# A minibinder against a bacterial DUF3795 domain-containing protein

A proline sits in a loop of our target, a bacterial DUF3795 domain-containing protein, and a 63-residue minibinder gathers nonpolar side chains around its ring. Every structure and outcome here comes from computation, and none from an experiment.

Target sequence: MVKSMVSKEYRRKCADFSLCGLNCCLCPRFHTEGSSKCPGCGGPDFFLKHPSCAVITCNKKHQNVEYCFECSVYPCERYQAPSEADSFISYQNVLQDQAKAKMDLQNYLEELTEKHKILGELIADYNDGKSKGFYCLAVNLLPLAVLNNMMDKIHHMDRINCKGSAEEAVRLLKAEADSLNIQLVLRKAKKD

Starting binder: NEERRREYLEIMREFFRDQNENDPDDESGSTLSDEDLEDDDYLWRLFLGRSRFYDPDDDFYDQ

That proline is the target's Pro51, touched by the binder's Tyr8, Trp44, Phe47 and Leu48. All mutations are in the binder, and each mutant faces the incumbent, the best design so far.

## The first helix and the loop after it

Could Tyr8Leu, Ser28Thr and Ser51Ala together weaken the interaction?

Result: Unlikely; predicted binding stays similar, and the incumbent remains. Leucine in the first helix still lies against the target's Lys49, His50 and Pro51, but loses tyrosine's packing and hydrogen bond with target Phe47. In the loop, threonine, one methyl larger than serine, reaches the target's Phe134 and Leu137. Binder position 51 makes no lasting contact either way. Gain and loss may cancel.

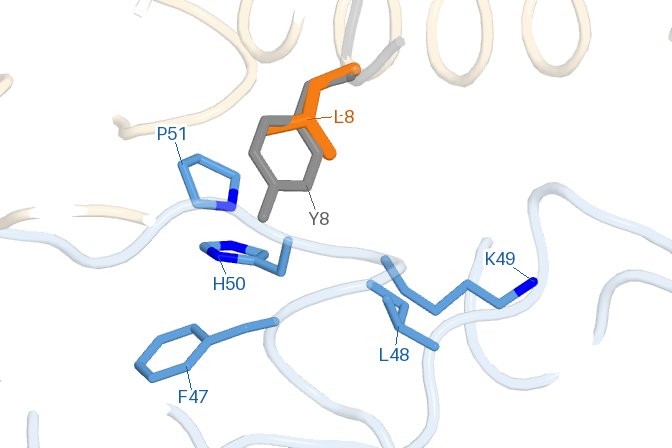
Tyr8Leu, with the old side chain gray, the new one orange and the target's Phe47 to Pro51 blue. Throughout, dashed lines are the polar contacts of just the one model drawn; the discussion ignores those that don't recur across predictions.

Before Leu32Phe goes on an order sheet, does it hurt binding?

Result: Yes, predicted binding suffers, so leucine stays. This loop residue only grazes the target's Lys188, and phenylalanine merely adds a brush with target Ser87. Elsewhere, binder Phe16 gains target Phe88, while contacts with the target's Lys49 and Ser83 are lost. The contacts offer no clear explanation.

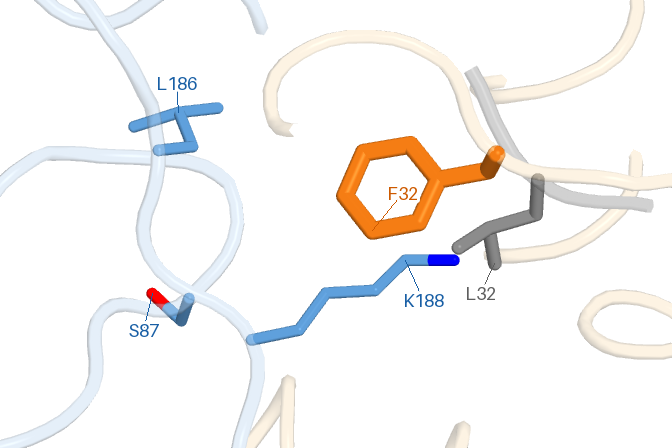
Leu32Phe beside the target's Ser87, Leu186 and Lys188.

## The binder's tail

Rank Asp58Asn against the incumbent: which binds more strongly?

Result: Neither; they are predicted to be equivalent, and aspartate stays. Aspartate hydrogen-bonds to the target's Thr57 and Ala54 backbone, whereas the neutral amide bonds to target Ser52. One polar attachment apparently substitutes for another.

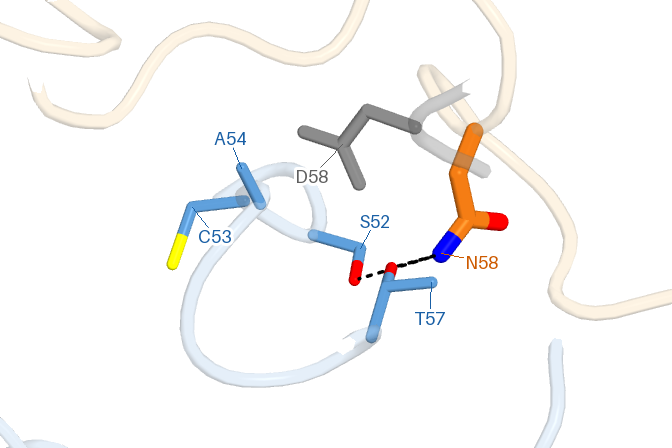
Asp58Asn with the target's Ser52, Cys53, Ala54 and Thr57.

Is the mutant with Arg4Thr, Glu35Asp and Phe60Gln an improvement or a regression?

Result: A large predicted regression, and it is dropped. In the incumbent, Arg4 hydrogen-bonds to the target's Phe47 backbone, Glu35 skims target Lys191, and Phe60 rests on target Ser52, pairing backbones with it. Threonine may be too short to replace arginine, but the mutant cannot be placed reliably, so the cause is unresolved.

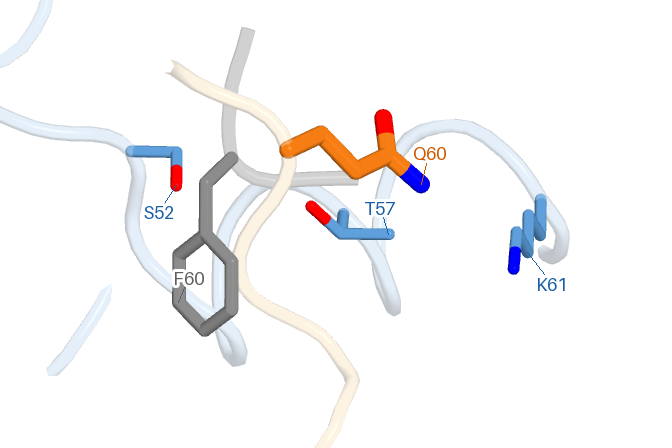
Phe60Gln near the target's Ser52, Thr57 and Lys61.

Claim: Ser28Thr, Arg52Met and Phe60Asp make a better binder. Agree or disagree?

Result: Agree; this mutant is predicted to bind better and becomes the incumbent. Thr28 again meets the target's Phe134 and Leu137 while keeping its backbone bond to target Leu186. Methionine retains arginine's contacts with the target's Tyr79 and Ser83 and adds Tyr91 and Val94, a largely nonpolar patch that plausibly suits an uncharged chain. Asp60 forms a salt bridge with target Lys61, and binder Tyr61 takes over the backbone pairing with target Ser52. No single mutation can claim the gain.

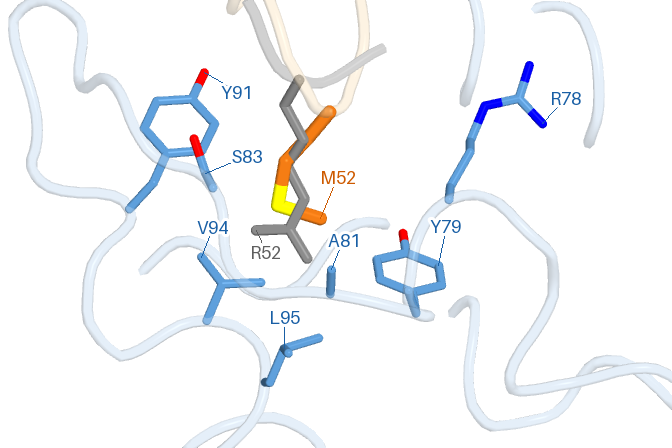
Arg52Met among the target's Tyr79, Ser83, Tyr91 and Val94.

## Around the target's Phe88 and Lys130

Would you expect Met12Phe, Asp23Asn, Phe47Gly and Gly49Pro to destabilise the complex?

Result: No, the modelled complex is stabilised, and all four are carried forward. Glycine gives up the third helix's ring, which lay against the target's Arg29, His50, Pro51 and Phe88. Yet the binder's new Phe12 touches both Pro51 and Phe88, and its Phe15 and Phe16 also reach Phe88, so the first helix seems to take over that surface.

The binder's Pro49 settles against the target's Ser87 and Tyr91, where glycine offered little. Asn23 trades aspartate's contact with target Lys130 for hydrogen bonds to the backbone of the target's Lys132 and Gly133. These contributions cannot be separated.

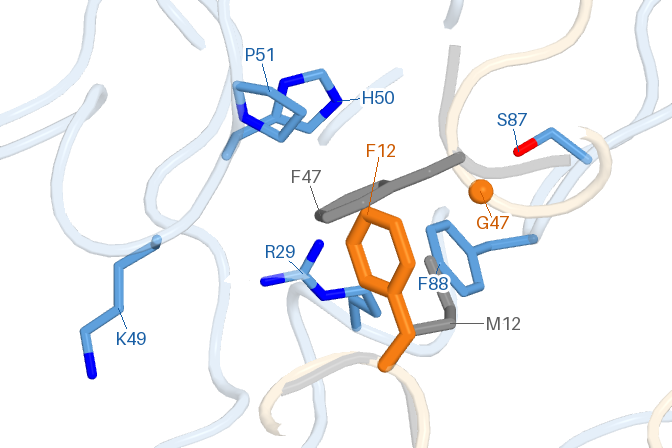
Phe47Gly and Met12Phe around the target's Arg29, His50, Pro51 and Phe88.

Could Arg50Gly weaken the interaction?

Result: Unlikely; binding is expected to stay similar, and arginine is retained. It has no steady partner on the target, so there seems little to lose. The glycine backbone gains a hydrogen bond to target Tyr91, but neighbouring binder Pro49 leaves the target's Ser87 and Tyr91 for His50, perhaps an even exchange.

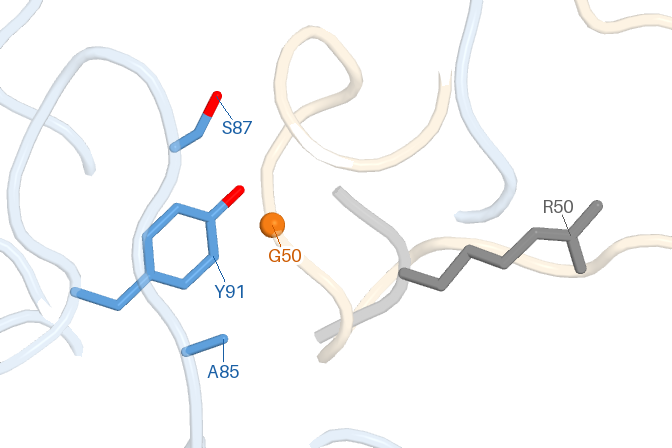
Arg50Gly near the target's Ala85, Ser87 and Tyr91, with the old binder laid onto the new pose.

Before anyone orders Asn23Leu, does it hurt binding?

Result: Yes, predicted binding suffers badly, and asparagine stays. Leucine is similar in size, but its side chain cannot hydrogen-bond. The bonds to the target's Lys132 and Gly133 vanish, leaving a glancing touch on Lys130. Further along the binder's loop, Thr28 loses target Phe134 and Gly29 its bond to target Lys188. This lone mutation suggests that the amide helps hold the whole loop in place.

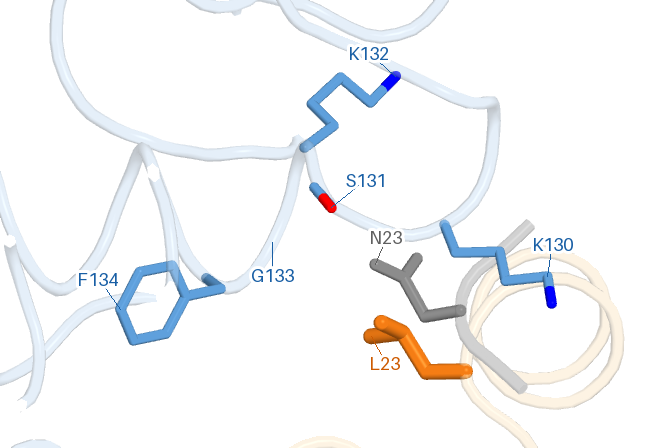
Asn23Leu beside the target's Lys130 to Phe134.

## Around the target's Pro51

Rank the mutant with Arg4Met, Glu14Ser, Trp44Met and Leu48Ile against the incumbent: which binds more strongly?

Result: The incumbent, by a wide predicted margin, so it stays. Its Arg4 and Glu14 hydrogen-bond to the target's Phe47 backbone and Ser35 respectively, while its Trp44 and Leu48 cover target Pro51. The mutant has no dependable pose to inspect. Losing polar bonds and a broad ring together could plausibly loosen the interface.

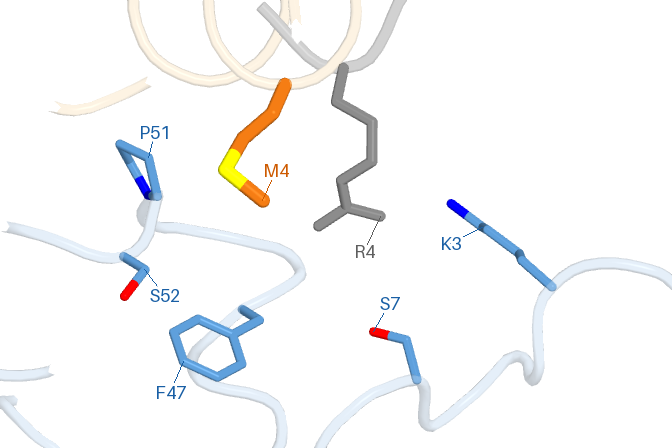
Arg4Met near the target's Ser7, Phe47 and Pro51, with the mutant laid onto the earlier design's pose.

Do Arg4Leu, Tyr8His and Leu48Lys amount to an improvement or a regression?

Result: A large regression in predicted binding, and none is kept. Again no trustworthy pose emerges, so we reason from the old contacts. Leucine cannot make arginine's bond to target Phe47, histidine offers a smaller ring than tyrosine, and lysine brings charge where leucine lay on the target's Pro51 and Cys53. Any of these could contribute.

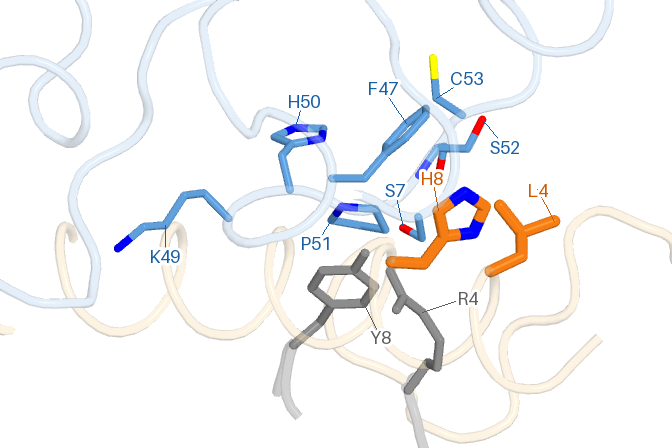
Tyr8His and Arg4Leu near the target's Phe47, His50 and Pro51, with the mutant laid onto the earlier design's pose.

Claim: Phe12His, Pro24Gly and Ser30Thr improve on the incumbent. Agree or disagree?

Result: Disagree; the mutant is predicted to bind worse and is set aside. Histidine keeps target Phe88 but loses target Pro51. Gly24 swaps packing against target Lys130 for a backbone bond, and Thr30 gains contact with target Gly133, yet the same loop loses links to the target's Phe134 and Lys188. A more polar ring or a floppier loop may be responsible.

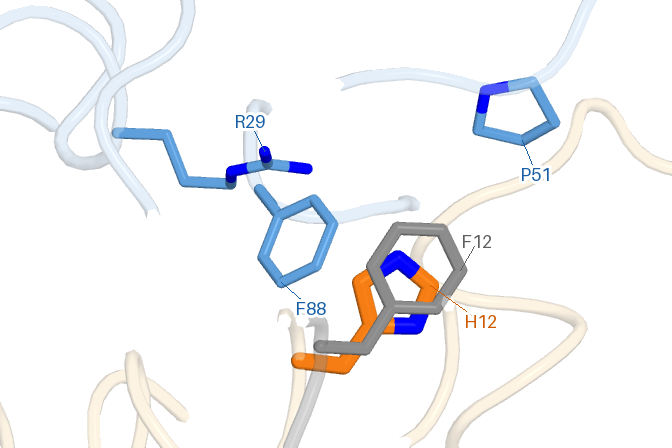
Phe12His with the target's Arg29, Pro51 and Phe88.

Would you expect Tyr8Arg, Leu32Ala, Leu48Pro and Tyr54Trp to destabilise the complex?

Result: Yes, the modelled complex is greatly destabilised, and the incumbent holds. Arginine bonds to the target's His50 backbone but loses all of tyrosine's packing, and proline keeps only target Cys53. Binder positions 8, 44 and 48 all let go of target Pro51, a plausible cause. Positions 32 and 54 hardly engage the target before or after, though they could affect the binder's fold.

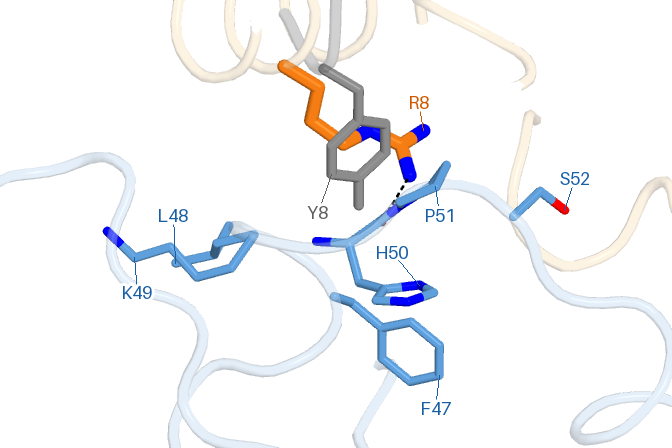
Tyr8Arg beside the target's Phe47 to Ser52.

## The third helix and the loop beyond

Could Leu46Val weaken the interaction?

Result: Unlikely; it is predicted to strengthen it, and this mutant becomes the incumbent. Both residues bond to target Ser87 through their backbone. The differences lie elsewhere: binder Tyr42 gains a bond to the target's Ala189 backbone and contact with Lys190, binder Asp60 rests on target Thr57, and binder Glu27 loses its salt bridge to target Lys174. The smaller side chain may let the third helix sit more snugly.

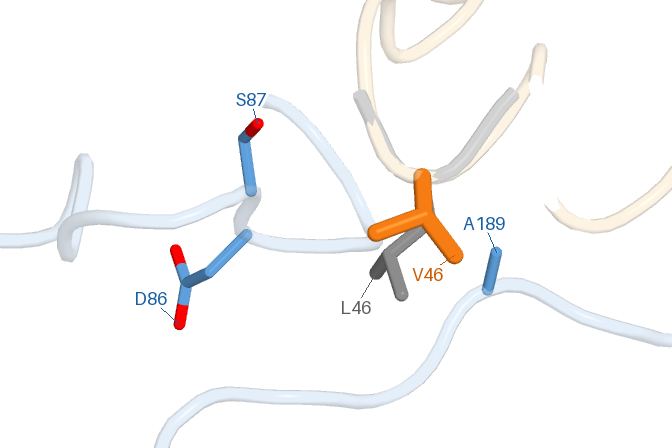
Leu46Val with the target's Asp86, Ser87 and Ala189.

Before Arg4Gln, Phe12Tyr, Gln19Val and Phe53Asp go on the order sheet, do they hurt binding?

Result: Yes, predicted binding suffers greatly, and they are discarded. The incumbent's Phe53 nestles among the target's Cys20, Cys53, Val55 and Tyr91. Aspartate, probably ill suited to that nonpolar pocket, keeps only the backbone bond to target Ala54. Gln4 loses the bond to target Phe47, Tyr12 merely brushes the target's Arg29 and Pro51, and Val19 loses an already faint contact. The pose also shifts, making blame hard to assign.

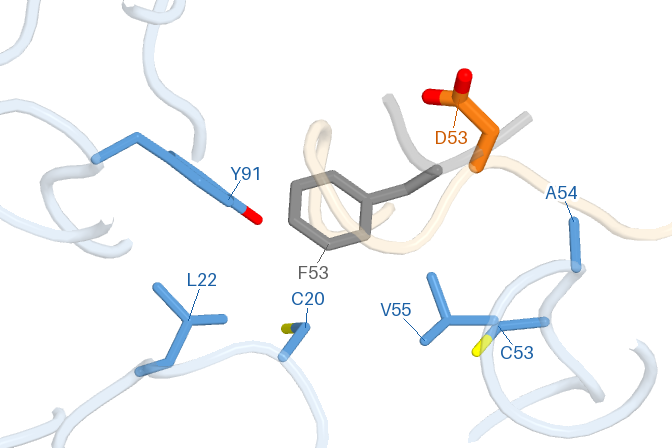
Phe53Asp among the target's Cys20, Cys53, Ala54, Val55 and Tyr91.

Rank the mutant with Asp18Tyr, Leu32Asn, Ser51Thr and Gln63Ala against the incumbent: which binds more strongly?

Result: The incumbent is predicted to bind far more strongly, and it stays. Its Ser51 hydrogen-bonds to target Ser83, its Gln63 lies against the target's Lys8 and Phe47, and its Asp18 and Leu32 make only glancing contact. Threonine might crowd its site, and alanine might fall short, but without a reliable pose the cause remains open.

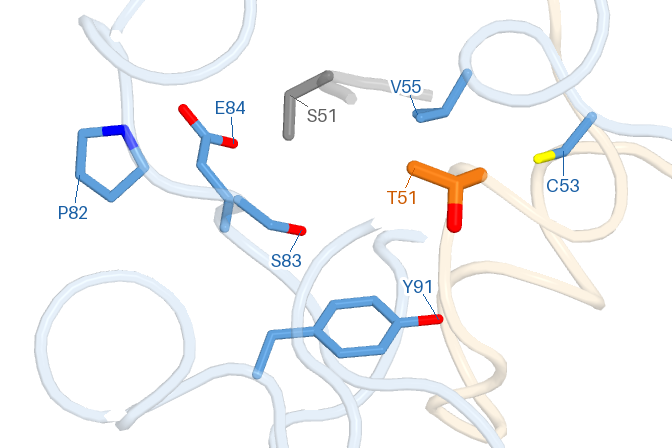
Ser51Thr near the target's Pro82, Ser83 and Tyr91, with the mutant laid onto the earlier design's pose.

## The whole interface

The best design carries Met12Phe, Asp23Asn, Ser28Thr, Leu46Val, Phe47Gly, Gly49Pro, Arg52Met and Phe60Asp. It is predicted to bind far better than the start, with a confidently modelled interface.

Final binder: NEERRREYLEIFREFFRDQNENNPDDETGSTLSDEDLEDDDYLWRVGLPRSMFYDPDDDDYDQ

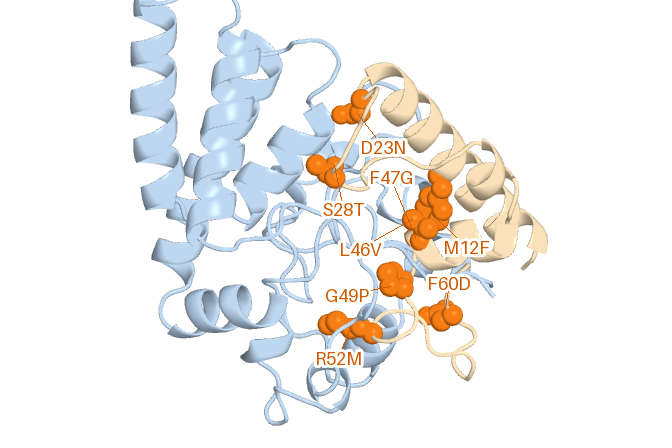
The final complex, with the target pale blue, the binder pale orange and side chains that differ from the start as orange spheres.

So what does this target want? The predictions favor nonpolar cover for its Pro51 and Phe88, supplied by the binder's Tyr8, Phe12, Phe15, Phe16, Trp44 and Leu48. They also favor the binder's Phe53 in the pocket by target Val55, Pro49 against target Tyr91, Met52 against target Tyr79 and Thr28 against target Phe134, although this evidence comes from grouped mutations. Single mutations support a hydrogen-bonding asparagine at binder position 23 and a compact valine at 46. There is latitude at 50 and 58, and apparently room for leucine at 8.

The predictions argue against leucine at binder position 23 and phenylalanine at 32. Less certainly, they discourage polar rings at 12, charge at 48 or 53, and replacing Arg4, whose loss always accompanies a steep decline but is never tested alone. Overall, they favor a binder that keeps the target's Pro51 covered while holding on to the target's backbone through hydrogen bonds.